The surface of Protein Syd covered by this nanobody had three parts: a helical face with hydrophobic and polar side chains, neighboring strands leading into an acidic loop, and a loop near the N terminus bearing a tryptophan. CDR2 and CDR3 lay against the helical face, CDR3 also reached the strands, CDR1 approached the acidic loop, and the framework met the N-terminal loop.

Target sequence: MSKNTDLTQAWTQFIQQWLTEADQVGFPEIEPDENWPSPCEFSEHGKTYWRPVLVDEHTDVALGFANVEEALGITLNQQFIEFFTLYFADGINAVHDKGPLQFLQAWSQSDFERLQQNVIGHLLMKHKLKQSPTLFFAVTDEDDLNLVIDNSTGEVCLEYVGKPPHEVVAPDLASFIRKAKPVVKG

Starting nanobody: ELQLVESGGGLVQAGGSLTVSCAASGFPFSDYLMGWSRQAPGKERELVAGISMYGFTYYADTVKGRFTISRDNAKNTLYLQMNSLKPEDTAMYYCARGRTLSWSGGKFDYWGQGTQVTVSG

Predicted starting complex, target first:
Amino acid sequence: MSKNTDLTQAWTQFIQQWLTEADQVGFPEIEPDENWPSPCEFSEHGKTYWRPVLVDEHTDVALGFANVEEALGITLNQQFIEFFTLYFADGINAVHDKGPLQFLQAWSQSDFERLQQNVIGHLLMKHKLKQSPTLFFAVTDEDDLNLVIDNSTGEVCLEYVGKPPHEVVAPDLASFIRKAKPVVKG
Amino acid sequence: ELQLVESGGGLVQAGGSLTVSCAASGFPFSDYLMGWSRQAPGKERELVAGISMYGFTYYADTVKGRFTISRDNAKNTLYLQMNSLKPEDTAMYYCARGRTLSWSGGKFDYWGQGTQVTVSG
Repeated sequence: MSKNTDLTQAWTQFIQQWLTEADQVGFPEIEPDENWPSPCEFSEHGKTYWRPVLVDEHTDVALGFANVEEALGITLNQQFIEFFTLYFADGINAVHDKGPLQFLQAWSQSDFERLQQNVIGHLLMKHKLKQSPTLFFAVTDEDDLNLVIDNSTGEVCLEYVGKPPHEVVAPDLASFIRKAKPVVKG
Repeated sequence: ELQLVESGGGLVQAGGSLTVSCAASGFPFSDYLMGWSRQAPGKERELVAGISMYGFTYYADTVKGRFTISRDNAKNTLYLQMNSLKPEDTAMYYCARGRTLSWSGGKFDYWGQGTQVTVSG
């Protein structure tokens, strides 16, 4: 995978902005769960916090979606793949012109495997409903309203669960990210 | 409006079985990742089982093979069947809601009041 694409530049820049804000306002605290370890966790003064970390620095295994693509006979949008394989993180709160949102990420390598399962589940559901493939990447503050990538066009859209996308909000994921601002706490 | 109400807890002997259930309301249940967390006195809360909107299940290593999570979307109900119970399974068990279209069991953003399970012997 290319390490210096439009998406990886936008996402790295967003994550660096998040880290800069976290240095100023404090990192988010988390309740540790021994069943769900992650390289994102760190301890300070007896409490556990988290921050995004690069996948390449915390696993020797290349993460990807080749197994999903082979299982479904489909090619996934490259910006989607890059977005989910660059960092481990918890959900990342942000605000965009359309309102508040939370970017999804894989918490750990084992969580990435479960993400792959749910991408397969989503795409099988779209096929069963005779809808074109979309790829979820963020949730909004409204029940069952999500942000997705149209797999064929690369456009970022709003989509209710079980329905086709109903509104284009950006020409691609990198463009969407550049207009979002991180919310470290809250 | 959003409510998760657990029931079915109680006292059971080691080696026994128990099913706890969770009645959900105020949101489109079938569209959400759901899970069971537990907390014993003096311990941190831990996720023990989850089930995605697509029916994929996952379990903490400490309960694999003994616990089964399931959902009935027609009744908006989540279940946890617990077999071969051990004293260390004693805890308050909480129904939890994850994010819509959520991948595997990262974060839960709402919990019920819990139901107590006590395993004696």

Every structure and binding effect described here was computed, and none was measured. Residues are numbered sequentially along each chain, without an antibody numbering scheme. Each variant was built on and compared with the reference, the best design up to that point.

## Variant 1: position 106

Gly106 to Arg, in CDR3, scored far below the starting design. The glycine had only grazed target Asp111, and the variant could not be placed reliably on Syd, so the contacts left the loss unexplained.

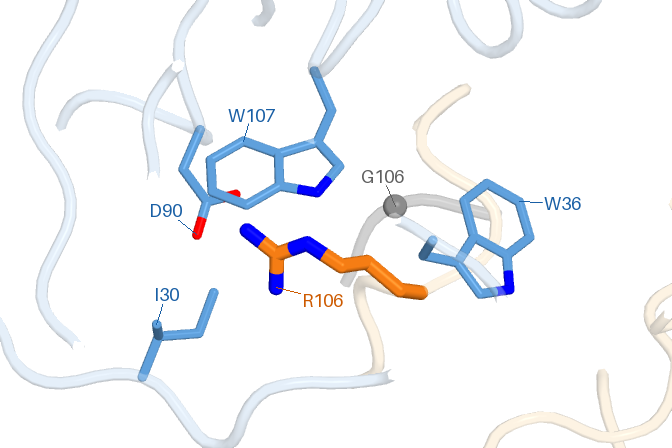
Gly106 to Arg overlaid on the reference pose, with the old residue gray, the new one orange, and target Ile30, Trp36, Asp90 and Trp107 blue. Throughout, dashed lines are the polar contacts of just the one model drawn; the text counts only contacts that most of the models share.

## Variant 2: position 52

Ser52 to Gln, in CDR2, brought a large predicted loss. The serine had hydrogen-bonded to target Asn118, whereas the variant had no dependable pose. Glutamine may have been too long to keep that bond.

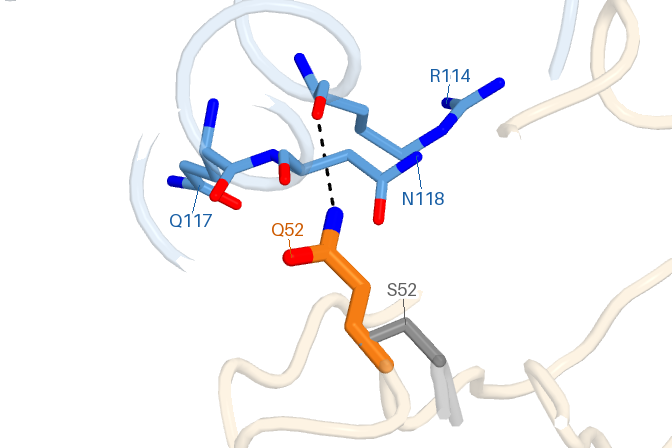
Ser52 to Gln beside target Arg114, Gln117 and Asn118.

## Variant 3: position 56

Phe56 to Thr, in CDR2, was predicted to be very damaging. Threonine still touched target Gln117, but probably covered less of the helix than the ring had. Binder Trp103 also lost its hydrogen bond to target Asp111.

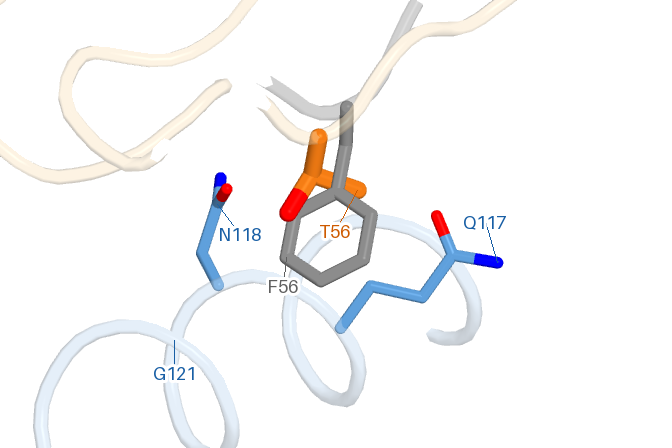
Phe56 to Thr with target Gln117, Asn118 and Gly121.

## Variant 4: position 56

Phe56 to Gln scored far below the reference, and no convincing complex emerged. Two polar replacements had now fared badly, suggesting that the surface around target Gln117 preferred a broad, nonpolar partner.

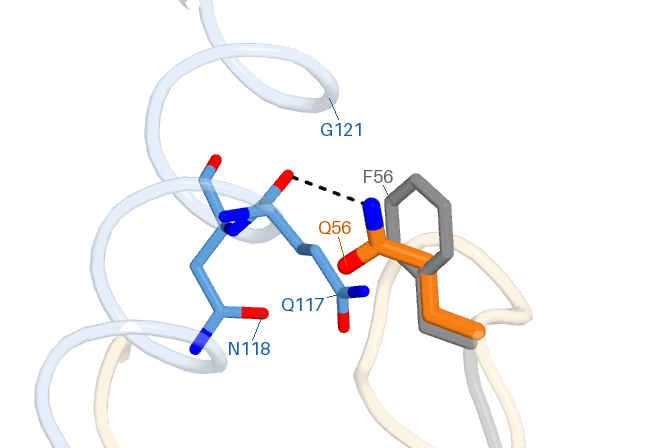
Phe56 to Gln with target Gln117, Asn118 and Gly121.

## Variant 5: position 104

Ser104 to Glu, in CDR3, gave a large predicted loss. The serine had hydrogen-bonded to target Asp111 and Arg114. The variant's placement was uncertain, but a longer, negative side chain could plausibly have crowded this spot and repelled Asp111.

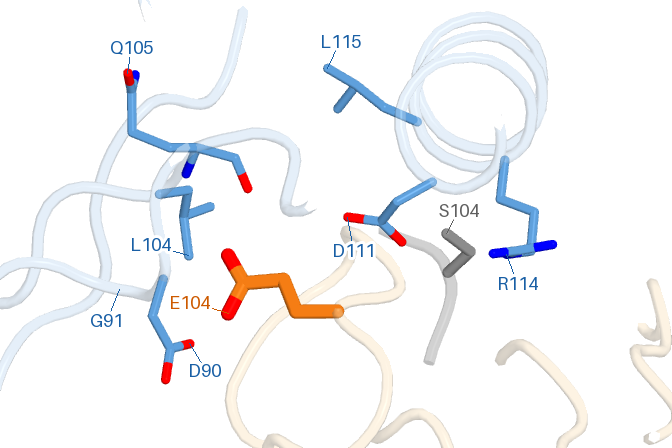
Ser104 to Glu overlaid on the reference pose, near target Asp90, Asp111 and Arg114.

## Variant 6: position 53

Met53 to Glu, in CDR2, was predicted to be strongly damaging. Methionine had brushed target Met125 and Val161, while glutamate found no lasting partner. Binder Pro28 also lost contact with target Asp143, and binder Trp103 its bond to target Asp111. An added negative charge may have been unwelcome on this hydrophobic edge of an acidic surface.

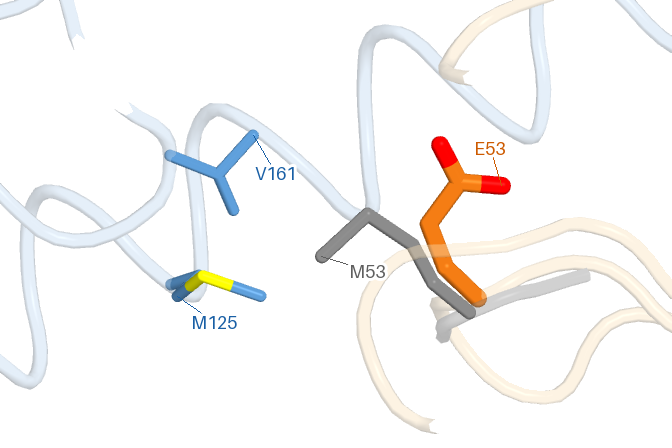
Met53 to Glu near target Met125 and Val161.

## Variant 7: position 103

Trp103 to Asn, in CDR3, scored far below the reference. The indole had rested against target Leu104, Gln105 and Leu115 and hydrogen-bonded to Asp111. Asparagine only skimmed the helix, probably leaving the leucines uncovered. The salt bridge from framework Arg45 to target Glu31 disappeared too.

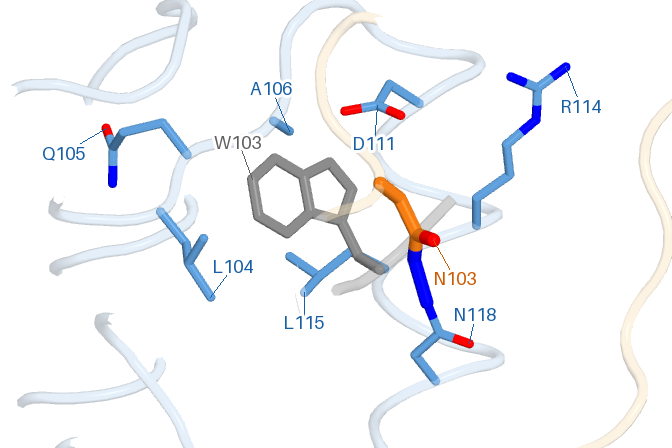
Trp103 to Asn among target Leu104, Gln105, Asp111 and Leu115.

## Variant 8: positions 31, 53, 103 and 105

Asp31 to Lys in CDR1, Met53 to Tyr in CDR2, and Trp103 to Leu and Gly105 to Val in CDR3 together produced a large predicted loss. Lys31 replaced a like-charge pairing with a salt bridge to target Asp144, and Tyr53 met target Val161. However, Leu103 retained only target Leu115, Val105 had no stable contact, and hydrogen bonds to target Asn118 and Gln102 were lost. Removing the ring at 103 may have outweighed the new contacts, though no edit was isolated.

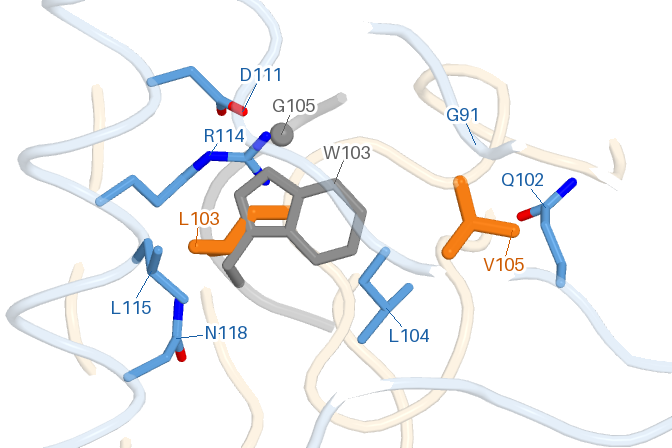
Trp103 to Leu and Gly105 to Val with target Leu104, Asp111, Leu115 and Asn118.

## Variant 9: position 103

Trp103 to Ile scored below the reference. Isoleucine leaned on target Arg114 instead of the leucines, and CDR3 lost contacts with target Gln102 and Asn146. Hydrophobicity alone seemed unable to replace the reach of an aromatic ring.

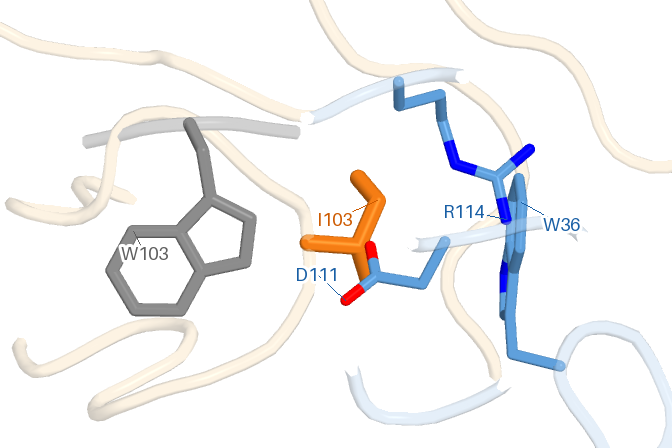
Trp103 to Ile near target Trp36, Asp111 and Arg114, with the reference overlaid on the new pose.

## Variant 10: positions 27, 54, 104 and 105

Phe27 to Arg, Tyr54 to Leu, Ser104 to Arg and Gly105 to Ser, spanning all three CDRs, were predicted to be very damaging in combination. Phe27 and Gly105 had hardly touched Syd, but Tyr54 had covered target Asn118, Gly121, His122 and Met125, hydrogen-bonding to His122. Losing that ring or the hydrogen bonds of Ser104 may have mattered, but without a reliable pose the cause remained open.

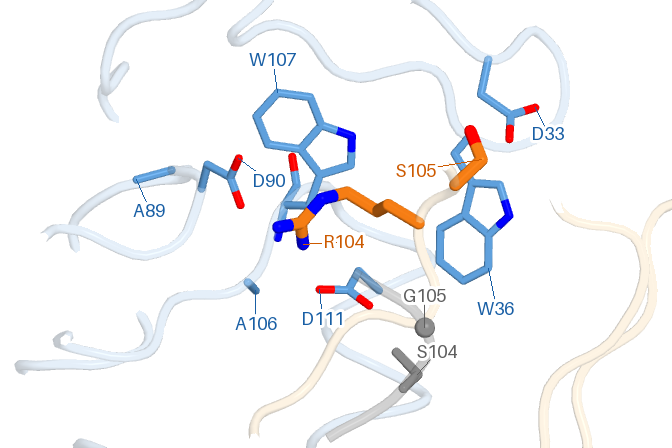
Ser104 to Arg and Gly105 to Ser overlaid on the reference pose, near target Trp36, Asp90 and Asp111.

## Variant 11: positions 52, 54, 106 and 107

Ser52 to His, Tyr54 to Leu, Gly106 to Lys and Lys107 to His jointly scored far below the reference. No trustworthy pose resulted. The edits replaced two CDR2 contacts with the helix and the CDR3 lysine that formed a salt bridge with target Asp90, and their effects could not be separated.

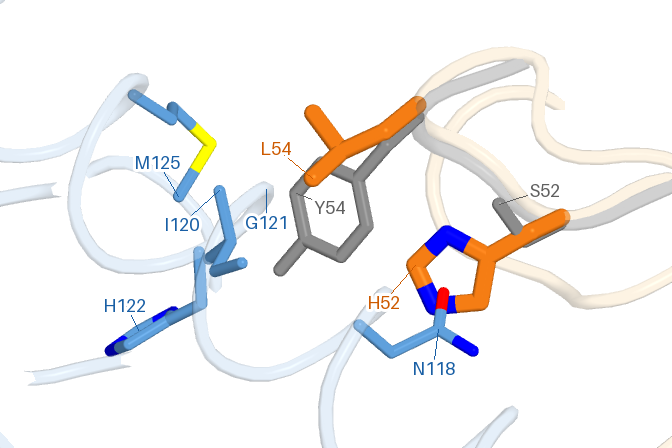
Tyr54 to Leu and Ser52 to His overlaid on the reference pose, beside target Asn118, Gly121, His122 and Met125.

## Variant 12: position 101

Leu101 to Val, in CDR3, gave a predicted gain and became the reference. Valine kept target Phe136 and Asn146 while giving up Val161, and binder Trp103 newly reached target Phe84. The shorter side chain may have let the loop settle more closely, although a framework hydrogen bond to target Asn35 was lost.

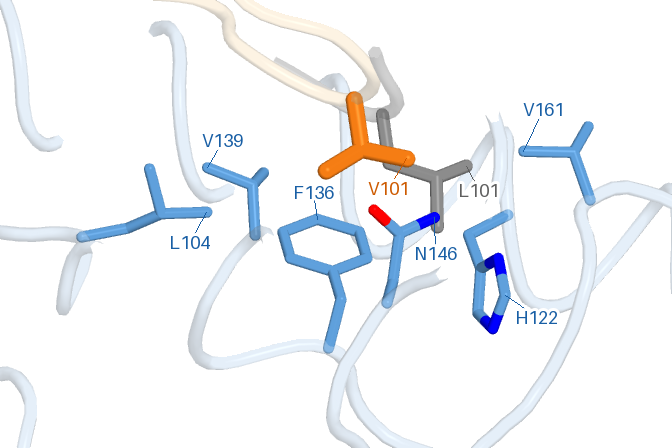
Leu101 to Val with target Phe136, Asn146 and Val161.

## Variant 13: position 106

Gly106 to Arg, now alongside Val101, was predicted to be tolerated, scoring about level with the reference, and was not kept. Arginine lay against target Ile30 and Trp107, where glycine had made no consistent contact. The contrast with variant 1 suggested that its effect depended on how the rest of CDR3 sat.

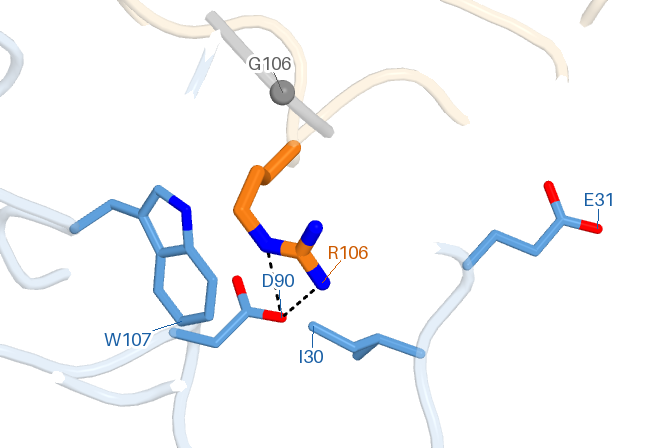
Gly106 to Arg near target Ile30, Asp90 and Trp107, with the reference overlaid on the new pose.

## Variant 14: positions 31, 58, 103 and 105

Asp31 to Asn, Tyr58 to Phe, Trp103 to Tyr and Gly105 to Pro were together predicted to be advantageous, and all four were carried forward. Asn31 hydrogen-bonded to target Asp144, presumably relieving repulsion between two acids. In CDR2, Phe58 kept the tyrosine's contacts with target Trp36 and Arg114. Tyr103 touched less of Syd than tryptophan had, but held a ring against target Asp111, Arg114, Leu115 and Asn118. Pro105 reached target Trp36 and may have stiffened CDR3. No single edit could be credited.

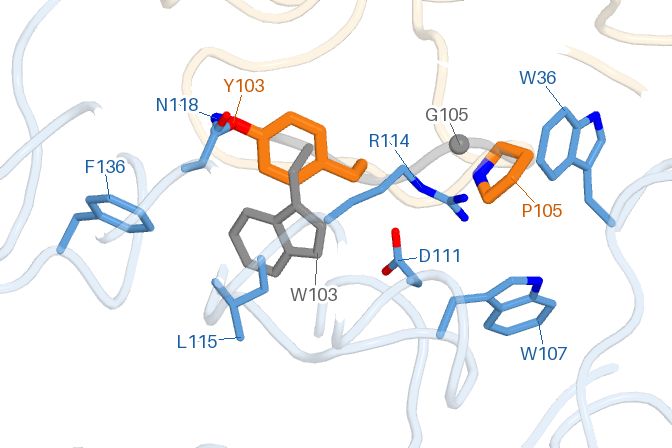
Trp103 to Tyr and Gly105 to Pro among target Trp36, Asp111, Arg114, Leu115 and Asn118.

## Variant 15: position 32

Tyr32 to Ser, in CDR1, scored above the reference and replaced it. The tyrosine's hydrogen bond to target Asp143 vanished, and serine made no regular contact. However, binder Arg97 gained a salt bridge to Asp143, and the backbones of binder Val101 and Ser102 bonded to target Asn118. The benefit appeared indirect, perhaps because removing the ring gave CDR3 room.

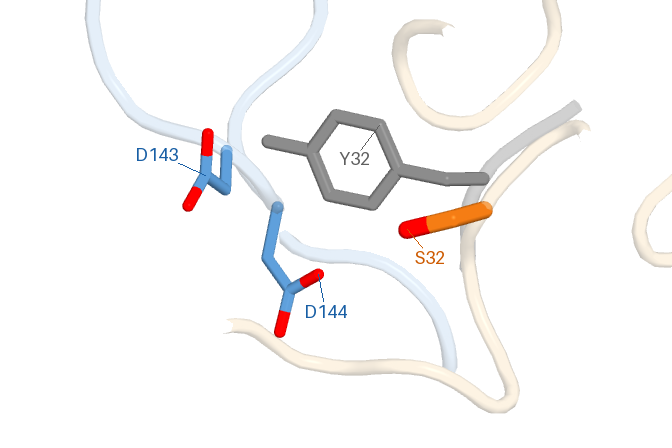
Tyr32 to Ser beside target Asp143 and Asp144.

## Variant 16: positions 54, 99, 100 and 102

Tyr54 to Phe in CDR2, with Arg99 to Pro, Thr100 to Ser and Ser102 to Gly in CDR3, led to a large predicted loss. Lacking the hydroxyl, Phe54 could not hydrogen-bond to target His122. Pro99 gave up the arginine's salt bridge to target Asp143 and its bond to the backbone of target Thr140. Ser100 and Gly102 lost bonds to target Asn146 and Asn118, respectively. This polar network probably mattered, though each edit's share was unknown.

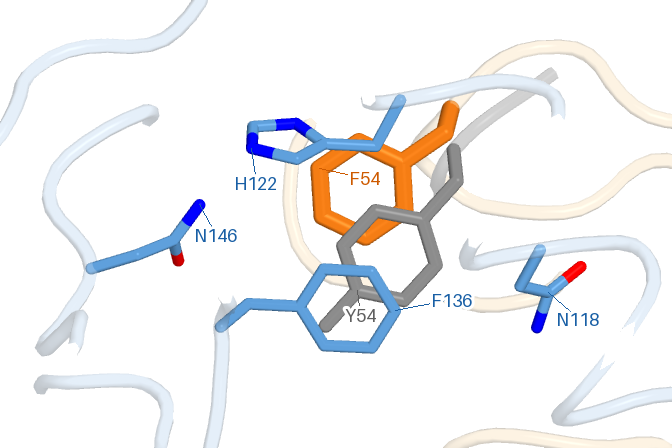
Tyr54 to Phe near target Asn118, His122 and Phe136, with the reference overlaid on the new pose.

## Variant 17: position 106

Gly106 to Arg, on the reference carrying Ser32, made no appreciable predicted difference and was not retained. Unlike glycine, arginine contacted target Ile30 and Trp107 and formed a salt bridge with target Asp90. The cost of desolvating and ordering a long side chain may have offset these contacts.

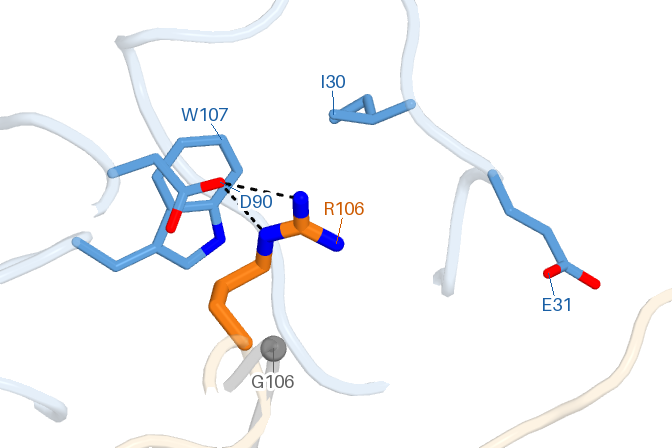
Gly106 to Arg with target Ile30, Asp90 and Trp107.

## The resulting design

Variant 15 was the best overall, scoring far above the start with a confidently modelled interface. It carried Asp31 to Asn, Tyr32 to Ser, Tyr58 to Phe, Leu101 to Val, Trp103 to Tyr and Gly105 to Pro.

Final nanobody: ELQLVESGGGLVQAGGSLTVSCAASGFPFSNSLMGWSRQAPGKERELVAGISMYGFTFYADTVKGRFTISRDNAKNTLYLQMNSLKPEDTAMYYCARGRTVSYSPGKFDYWGQGTQVTVSG

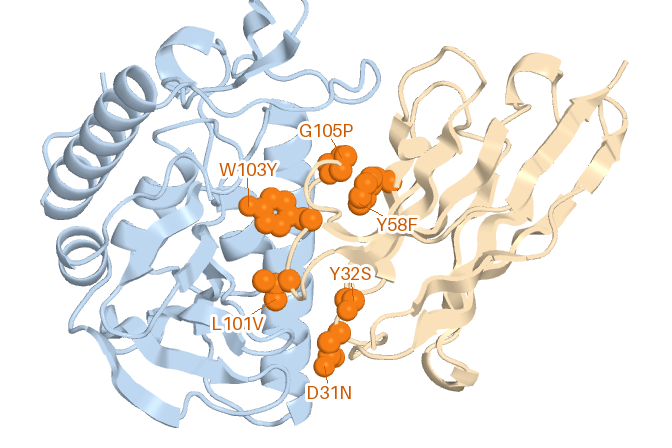
The final complex, with Syd pale blue, the nanobody pale orange, and side chains that differ from the start as orange spheres.

## What the predictions favored

On the helical face, the predictions favored aromatic side chains at binder positions 103 and 56, and serines at 52 and 104 for hydrogen bonds to target Asn118 and Asp111. In the final model, Tyr103 spanned target Leu104, Leu115 and Phe136, and valine was preferred to leucine at nearby binder position 101. Binder Tyr54 looked worth keeping against target His122, although it was only edited in combinations.

Near the acidic loop, the favored design had a small residue at 32, a neutral hydrogen-bond donor at 31, and arginines at 97 and 99 facing target Asp143. Of these, only position 32 was tested alone. Binder Phe58, Pro105 and framework Leu47 covered target Trp36, while binder Lys107 paired with target Asp90.

The predictions argued against glutamate at 53 or 104, a longer side chain at 52, polar replacements at 56 and nonaromatic residues at 103. Arginine at 106 was neutral at best, even when it added contacts.